# Substitutions in a minibinder against a GIY-YIG domain-containing protein

The target was a GIY-YIG domain-containing protein from Oceanospirillales.

Target sequence: MRAVPRLPISTVPKKRPRPFRRPTTCCANTAVVSADSSSVWWLYLIATNTGSLYCGISTDVQRRFSEHSHDPKKGARSLRGRGPLTLKFSAQAGSHSAALKAEYAVKRLTRAQKLSLIQGDTALMQRVGLSPE

Starting binder sequence: QSYIELYKNEAVKRFKEYVKEGKFDKSNHEDSVDRDYAYENFLEELAPGLSEEDFDELWDAAYDELDEIMILWLLQ

Predicted complex (target, then binder):
Amino acid sequence: MRAVPRLPISTVPKKRPRPFRRPTTCCANTAVVSADSSSVWWLYLIATNTGSLYCGISTDVQRRFSEHSHDPKKGARSLRGRGPLTLKFSAQAGSHSAALKAEYAVKRLTRAQKLSLIQGDTALMQRVGLSPE
Amino acid sequence: QSYIELYKNEAVKRFKEYVKEGKFDKSNHEDSVDRDYAYENFLEELAPGLSEEDFDELWDAAYDELDEIMILWLLQ
């Protein structure tokens, strides 16, 4: 059977999904202003204490890395408890859409290829949609 | 752990359905951190009562596929 029959459900009442709060401006319709063509999105790689590589995107990599390192409420779930963290790589992707495309491409890379990005492989950077500078 | 793989396979299937049904709001998932929280909530609802160790195993097994689905959806 392709689909597994219903997974075991805890006898504890189901938790409702928590809506994520983005502490942006108070108007969702102006989110385009914050992430429009005037904002440059970056792709970054973070190494955990075991050397695992986390890939993310942000308009402010230093602030995001600080949040991953120091704020358990704002850091990524994938990085929780895995400090100390090291910022290994960052490169411009451009628009938010370009950054999403780059994120998709980089997340499909092997570990060896991600290490090649960290080492400055400009051909690979261009292939995944990142600016070498 | 074959049961973690079964959970992962069901998670991927149901996540595709959730995206198609409009269960997610694109404005809440632009940053990778916001997506992480969405995946955590989704997996907790799908598989409540897993130990912390089993949940981490499910997370590690499912994350890449869930994130791929979400990012491709965001790019539409």

All structures and binding outcomes described here were computed by prediction, not measured.

## Tyr7→Ile/Leu74→Phe

The Tyr7→Ile/Leu74→Phe substitutions reduced predicted affinity relative to the starting binder. Neither residue at position 7 touched the target steadily. In helix 3, Phe74 kept leucine's contact with target Leu100 and added His96, but the binder shifted, and its Ser32 and Asp36 lost hydrogen bonds to target Tyr54 and the Ser78 backbone, respectively. The starting binder remained the current lead.

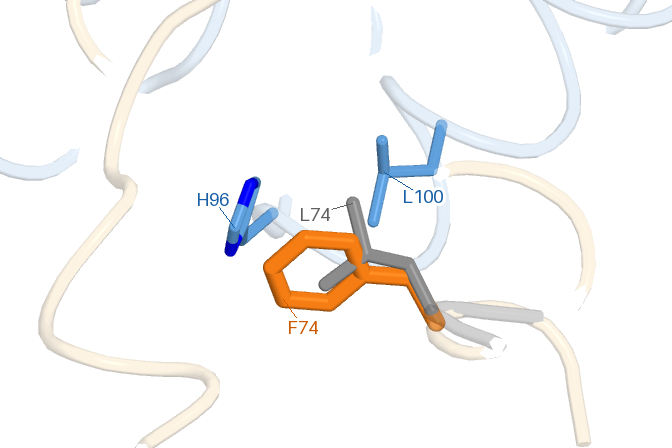
Leu74→Phe near target His96 and Leu100, with the old side chain gray, the new one orange and target residues blue. The close-ups each come from a single predicted structure, whose polar contacts are dashed; a bond that most other predictions lack is treated as absent in the text.

## Asp31→Glu/Val33→Ala

The binder was changed by Asp31→Glu/Val33→Ala, and predicted binding was enhanced. Asp31, in the loop before helix 2, had formed a salt bridge with target Arg64. The longer glutamate kept it, added another with Arg63, hydrogen-bonded to Ser58 and rested against Trp41. The smaller Ala33 still touched target Arg64.

As the binder resettled, its Ser32 exchanged target Tyr54 for packing against Gly56 and hydrogen bonds to Glu103 and the Ile57 backbone. Glutamate's reach plausibly helped, although both substitutions may have contributed. This mutant became the current lead.

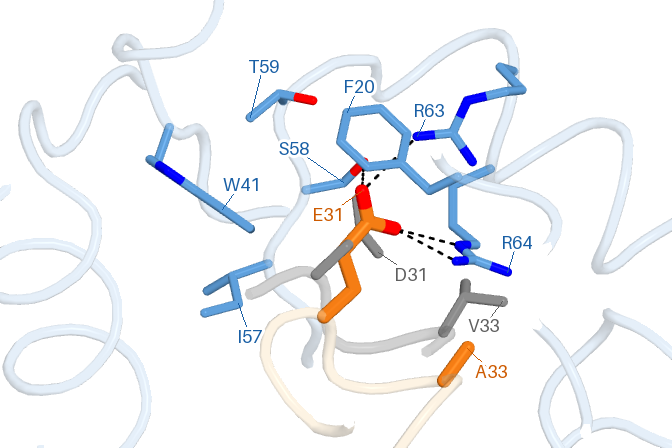
Asp31→Glu/Val33→Ala with target Trp41, Ile57, Ser58, Arg63 and Arg64.

## Asp36→Ile/Leu75→Asn

With Asp36→Ile/Leu75→Asn, the predicted interaction was severely undermined, and no reliable bound structure emerged. In helix 2, Asp36 had hydrogen-bonded to the backbone of target Arg77 and Ser78 and to the Ser78 side chain, which isoleucine's side chain cannot do. In helix 3, Leu75 had covered target Leu100 and Lys101, a job less suited to polar asparagine. Either loss could have mattered, and the mutant was dropped.

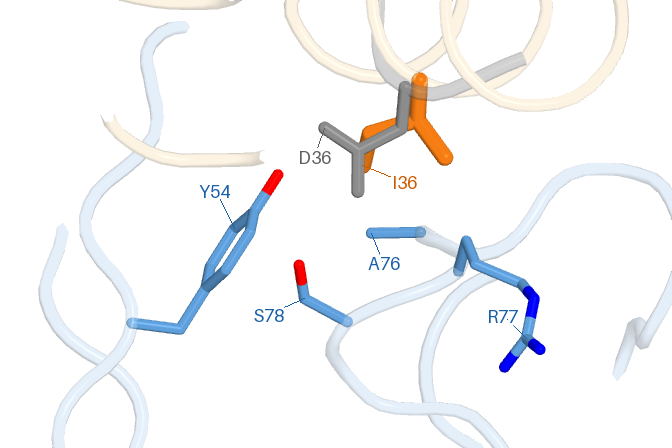
Asp36→Ile, laid onto the earlier pose, near target Ala76, Arg77 and Ser78.

## Asp36→Glu/Glu68→Lys

The Asp36→Glu/Glu68→Lys substitutions greatly enhanced predicted affinity. Glu36 preserved aspartate's hydrogen bonds to target Arg77 and Ser78. In helix 3, Lys68 gave up a hydrogen bond to target Tyr104 and a salt bridge with Arg108, instead lying against both despite the like charge of Arg108.

The binder shifted, and its Ile71 regained contact with target Leu100. The contacts did not readily explain so large a gain, though a longer acid at 36 may have allowed a better overall fit. Both substitutions entered the current lead.

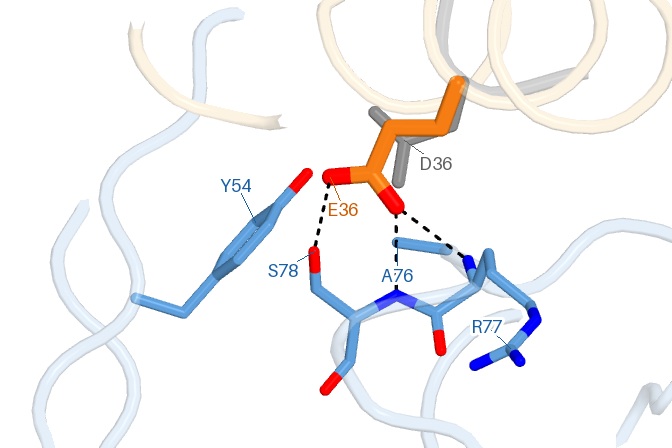
Asp36→Glu beside target Ala76, Arg77 and Ser78.

## His29→Met/Glu31→Tyr/Ala33→Gln

After the change His29→Met/Glu31→Tyr/Ala33→Gln, predicted binding was heavily impaired. Loop position 29 made no steady contact either way. Tyr31 still touched target Trp41 but lost the bonds to Ser58, Arg63 and Arg64, while Gln33 left Arg64 and Ala76 for the Lys74 backbone. Binder Ser32 also lost its hold on the target strand at Gly56 and Ile57. Removing an acid beside arginines was a likely cause, and the current lead stood.

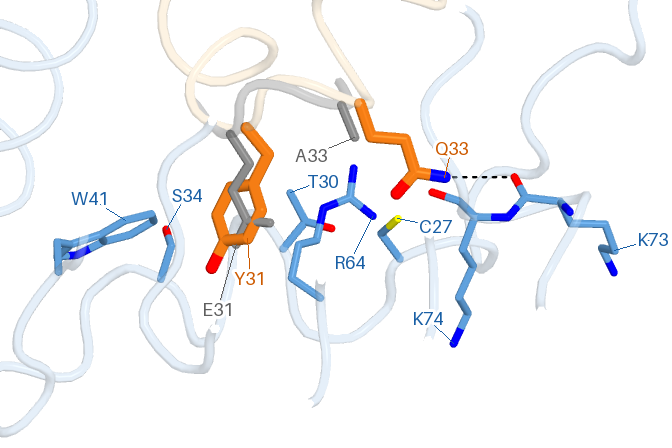
Glu31→Tyr/Ala33→Gln with target Trp41, Arg64 and Lys74.

## Glu31→Leu/Leu74→Met

Owing to Glu31→Leu/Leu74→Met, the modelled interaction was greatly weakened. Met74 touched target Leu100 as leucine had, but Leu31 only grazed target Arg63 and Glu67, with none of glutamate's polar bonds. Neighboring binder Glu30 came away from target His96. Hydrophobic bulk appeared to be a poor replacement for charge at 31, and neither substitution was kept.

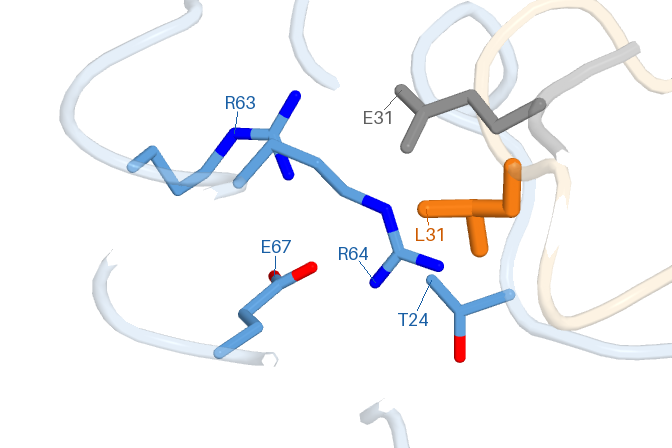
Glu31→Leu near target Arg63, Arg64 and Glu67.

## Asn28→Asp/Lys68→Glu

The Asn28→Asp/Lys68→Glu substitutions were about neutral for predicted affinity. Loop residue Asn28 had brushed target Lys15 and Arg16, whereas Asp28 found no steady partner. Glu68 recovered the hydrogen bond to target Tyr104, though not the salt bridge with Arg108. Unless the effects cancelled, position 68 tolerated either charge, suggesting that Glu36 had supplied much of the earlier gain. The current lead was retained.

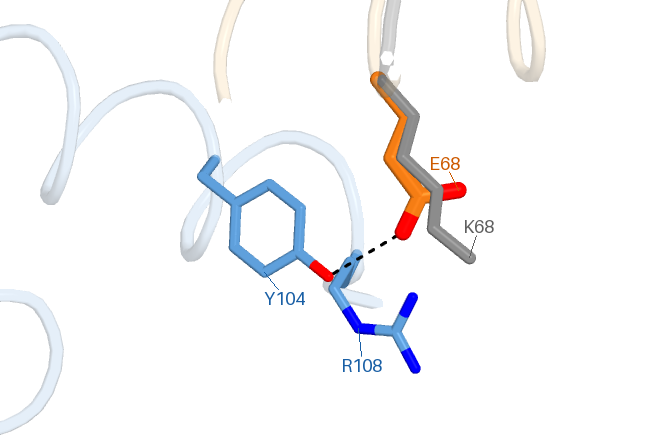
Lys68→Glu beside target Tyr104 and Arg108.

## Ser32→Arg/Glu36→Met

The binder received Ser32→Arg/Glu36→Met, and a severe impairment of predicted binding followed, with no trustworthy placement on the target. Ser32 had fitted against target Gly56 while bonding to Ile57 and Glu103, probably leaving little room for arginine. Methionine could not reproduce the carboxylate's hydrogen bonds to target Arg77 and Ser78. The two effects could not be separated, and the mutant was discarded.

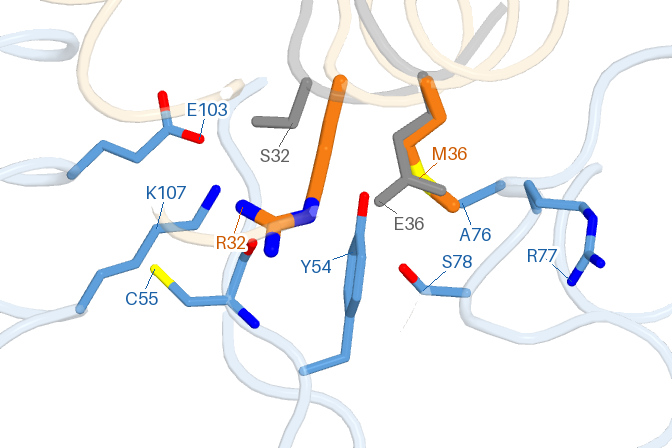
Ser32→Arg/Glu36→Met, laid onto the earlier pose, with target Cys55, Arg77, Ser78 and Glu103.

## Ala33→Lys/Glu40→Asp

With Ala33→Lys/Glu40→Asp, the predicted interaction was strongly undermined. Ala33 had nestled against target Arg64 and Ala76, whereas Lys33 brought positive charge near Arg63. Further along helix 2, the shorter Asp40 kept a salt bridge with target Arg77 but traded Arg80 for Arg18. Binder Ser32 again slipped off the target strand. Crowding and repulsion at 33 may have contributed, and the current lead was unchanged.

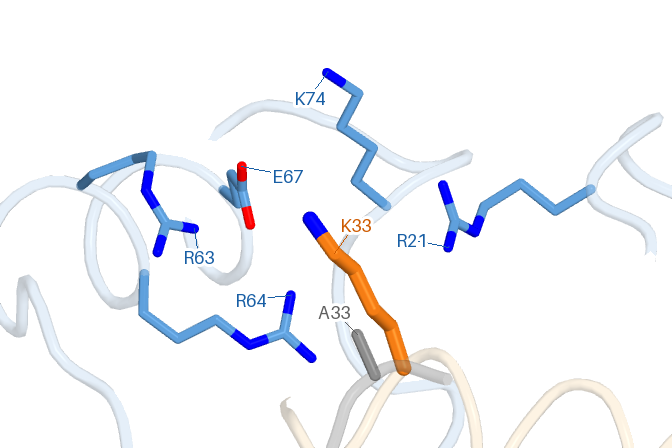
Ala33→Lys near target Arg63 and Arg64.

## Glu31→Ala/Leu46→Phe

The Glu31→Ala/Leu46→Phe substitutions sharply reduced predicted affinity. Ala31 made no steady contact, and binder Ser32 lost target Gly56, Ile57 and Glu103. In helix 2, Leu46 had rested on target Leu7, but Phe46 merely skimmed Pro8. With small and large uncharged residues alike faring poorly at 31, the missing carboxylate was the likelier explanation. The mutant was set aside.

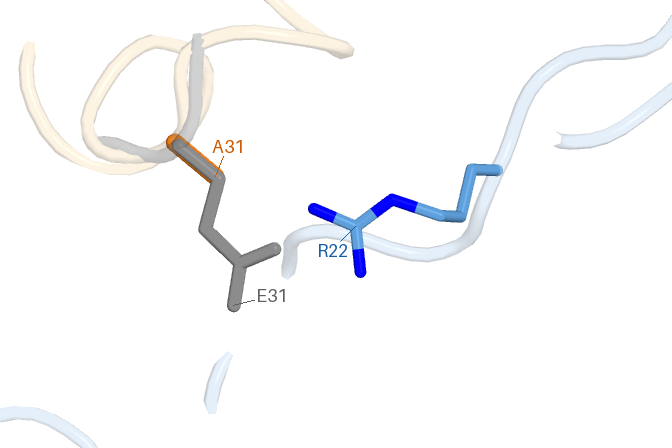
Glu31→Ala with target Arg22.

## Glu45→Asp/Phe55→Met/Ile71→Lys

The binder was altered by Glu45→Asp/Phe55→Met/Ile71→Lys, and predicted binding fell steeply. Asp45, in helix 2, gained a salt bridge with target Lys14. In helix 3, however, Met55 largely lost phenylalanine's contact with target Arg77. Ile71 had packed against target Leu100, Glu103 and Tyr104; Lys71 kept Leu100 and paired with Glu103, but left Tyr104 and approached the like-charged Lys107. New salt bridges apparently did not repay the lost packing, so the current lead stayed.

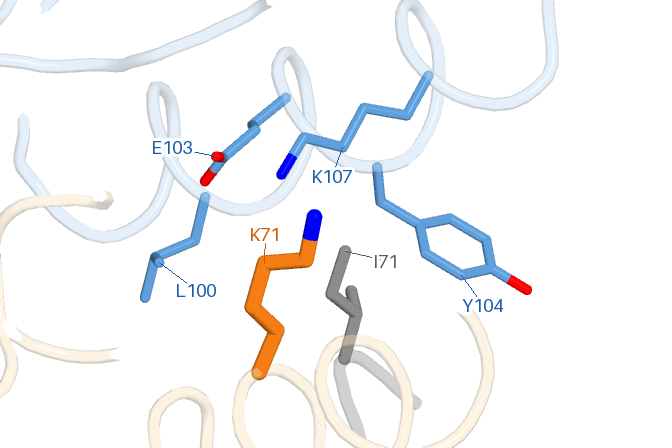
Ile71→Lys among target Leu100, Glu103, Tyr104 and Lys107.

## Arg14→Ala/Phe24→Gln

As a result of Arg14→Ala/Phe24→Gln, the modelled interaction was weakened. Arg14, in helix 1, had only brushed target Leu7, and alanine lost that touch. Loop position 24 had no steady target contact before or after. The binder shifted, but these contacts explained little of the decline. Neither substitution was carried forward.

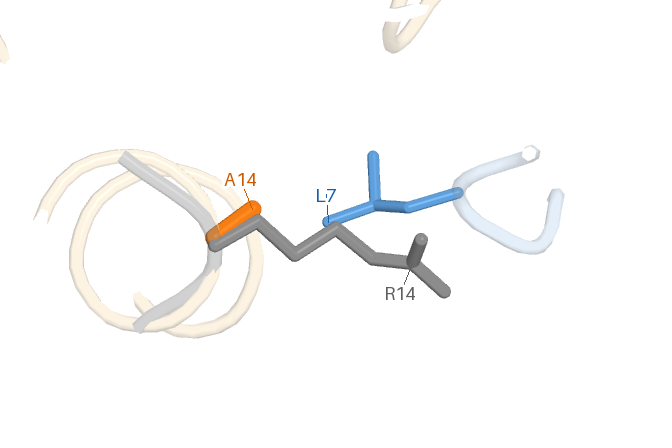
Arg14→Ala near target Leu7.

## Asp34→Tyr/Phe55→Glu

The Asp34→Tyr/Phe55→Glu substitutions drastically reduced predicted affinity, leaving the binder's position uncertain. Tyrosine removed the charge with which Asp34, in helix 2, had paired with target Arg64. Glutamate removed the ring that Phe55 had laid against target Arg77. An arginine can favor an aromatic partner as well as an acidic one, and each site may have needed its original kind. The current lead was kept.

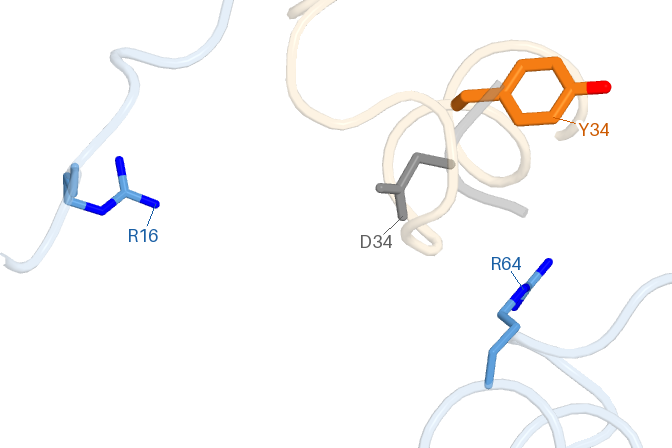
Asp34→Tyr with target Arg16 and Arg64.

## Glu30→Ser/Glu31→Asp

The binder was changed by Glu30→Ser/Glu31→Asp, with a large impairment in predicted binding. Ser30 kept the backbone hydrogen bond to target His96 but lost the salt bridge with Arg18 and packing against Trp41 and His96. Asp31 retained only target Trp41, and binder Ser32 lost Gly56 and Glu103. Since aspartate preserved the charge, side-chain length probably mattered at 31, although the loss at 30 could also have been responsible. The mutant was not adopted.

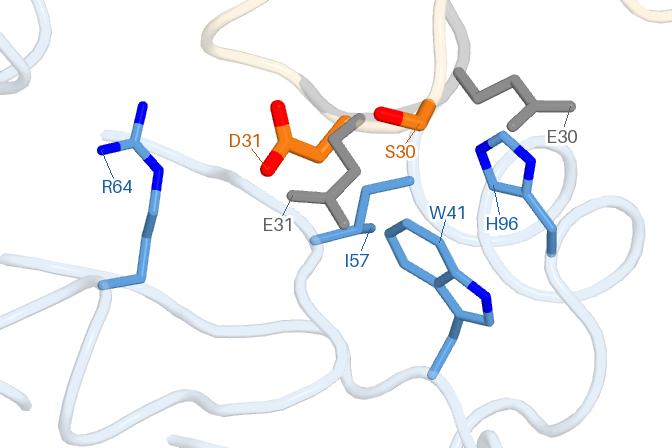
Glu30→Ser/Glu31→Asp with target Trp41, Arg64 and His96.

## Glu30→Lys/Arg35→Asp

Through Glu30→Lys/Arg35→Asp, the predicted interaction was badly undermined. Like serine, Lys30 held only the backbone bond to target His96. In helix 2, Arg35 had paired with target Glu103 despite nearby Lys107, but Asp35 made no steady contact. Binder Asp34 also lost its salt bridge with target Arg64. Both charge reversals removed favorable pairings, a plausible reason for the decline, and the current lead remained.

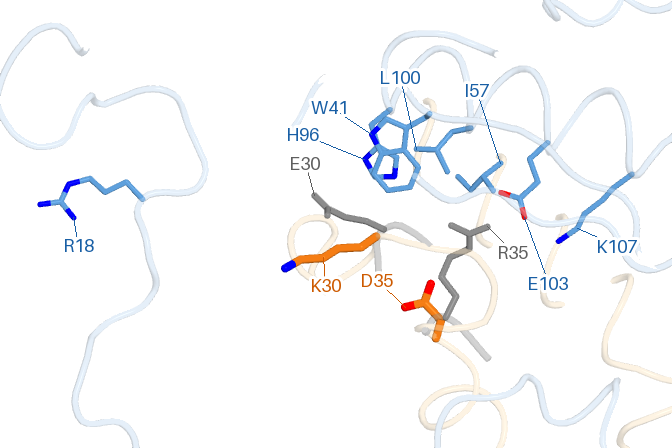
Glu30→Lys/Arg35→Asp with target Arg18, His96, Glu103 and Lys107.

## Asn28→Asp/His29→Leu/Leu50→Phe

The Asn28→Asp/His29→Leu/Leu50→Phe substitutions enhanced predicted affinity. This time, with the binder repositioned, Asp28 formed a salt bridge with target Arg18. Loop positions 29 and 50 lacked steady target contacts before and after. Because Asp28 had brought no net gain alongside Glu68, it could not take sole credit; Leu29 or Phe50 may have helped indirectly. All three entered the current lead.

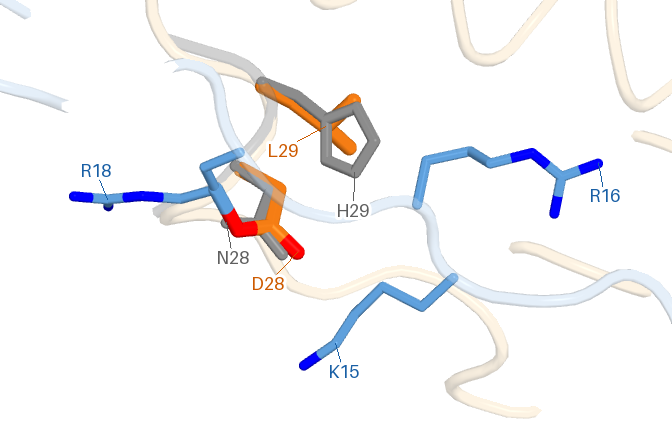
Asn28→Asp/His29→Leu near target Lys15, Arg16 and Arg18.

## Asp25→Tyr/Glu40→Trp/Asn41→Glu

Following Asp25→Tyr/Glu40→Trp/Asn41→Glu, predicted binding was greatly impaired. Positions 25 and 41 had no steady target partners in either form. Trp40 still lay against target Arg77 but could not form glutamate's salt bridges with Arg77 and Arg80, and binder Ser32, Ala33 and Glu36 each lost packing. Together with the Asp40 mutant, this suggested a preference for an acid long enough to reach both arginines. The current lead was unchanged.

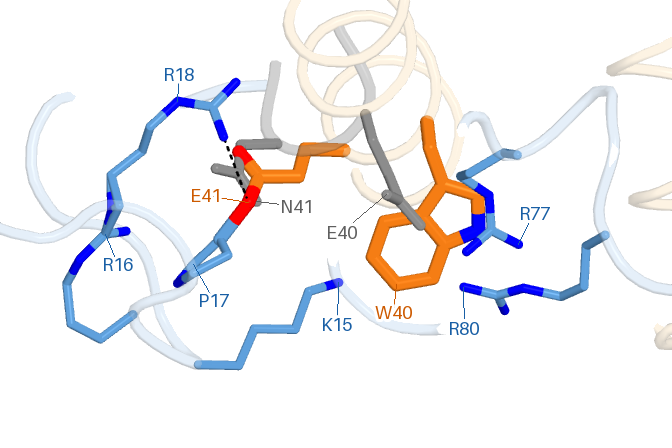
Glu40→Trp/Asn41→Glu with target Arg18, Arg77 and Arg80.

## Asp25→Phe/Glu30→Trp/Pro48→Tyr

Owing to Asp25→Phe/Glu30→Trp/Pro48→Tyr, the modelled interaction was much weaker. Phe25, like aspartate, had no steady target contact. Trp30 preserved the contacts with target Trp41 and His96 but lost the salt bridge, which in the current lead went to Arg21. Tyr48 lost the loop proline's packing against target Pro8. Lost charge or altered loop shape could have been responsible, and the mutant was dropped.

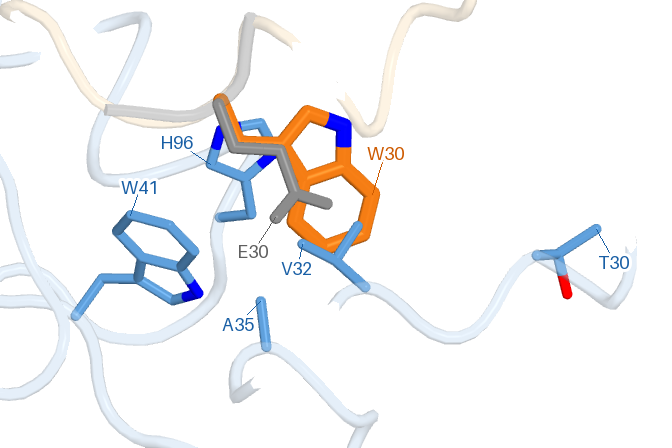
Glu30→Trp beside target Trp41 and His96.

## The final design

The best design carried Asn28→Asp/His29→Leu/Asp31→Glu/Val33→Ala/Asp36→Glu/Leu50→Phe/Glu68→Lys. It was predicted to bind far better than the starting binder, with a confidently modelled interface.

Final binder sequence: QSYIELYKNEAVKRFKEYVKEGKFDKSDLEESADREYAYENFLEELAPGFSEEDFDELWDAAYDELDKIMILWLLQ

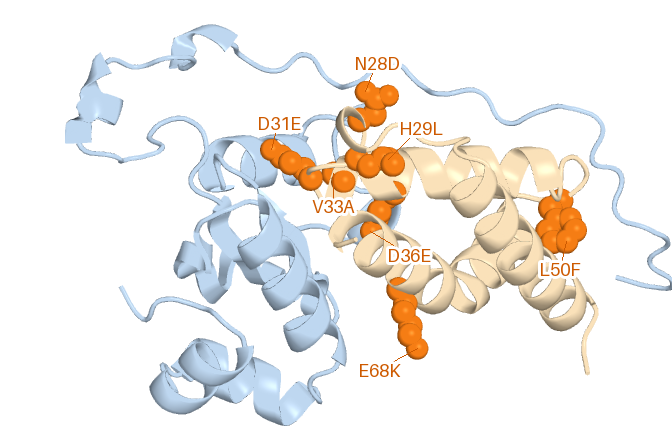
The final complex, with the target pale blue, the binder pale orange and side chains that differ from the start as orange spheres.

## What this target wants from a binder

The predictions favored well-placed acids in the binder's loop and helix 2, facing an arginine-rich surface. Glu31 bridged target Arg63 and Arg64, Glu36 hydrogen-bonded at Arg77 and Ser78, and Glu40 paired with Arg77 and Arg80. At each, glutamate designs fared better than aspartate designs. Binder Asp28, Glu30 and Asp34 met target Arg18, Arg21 and Arg64, respectively. Among these acids, the predictions favored small residues at 32 and 33, and Arg35 opposite target Glu103.

Helix 3 supplied mainly nonpolar packing: binder Phe55 and Trp59 against target Arg77, and Ile71, Leu72, Leu74 and Leu75 along the target helix bearing Leu100 and Tyr104. Position 68 appeared to accept either charge.

Because substitutions were made in groups, these preferences remained inferences. The predictions argued against neutralizing, shortening or reversing the central acids, enlarging positions 32 and 33, or placing polar residues at 55, 71 and 75, even where a new salt bridge was on offer.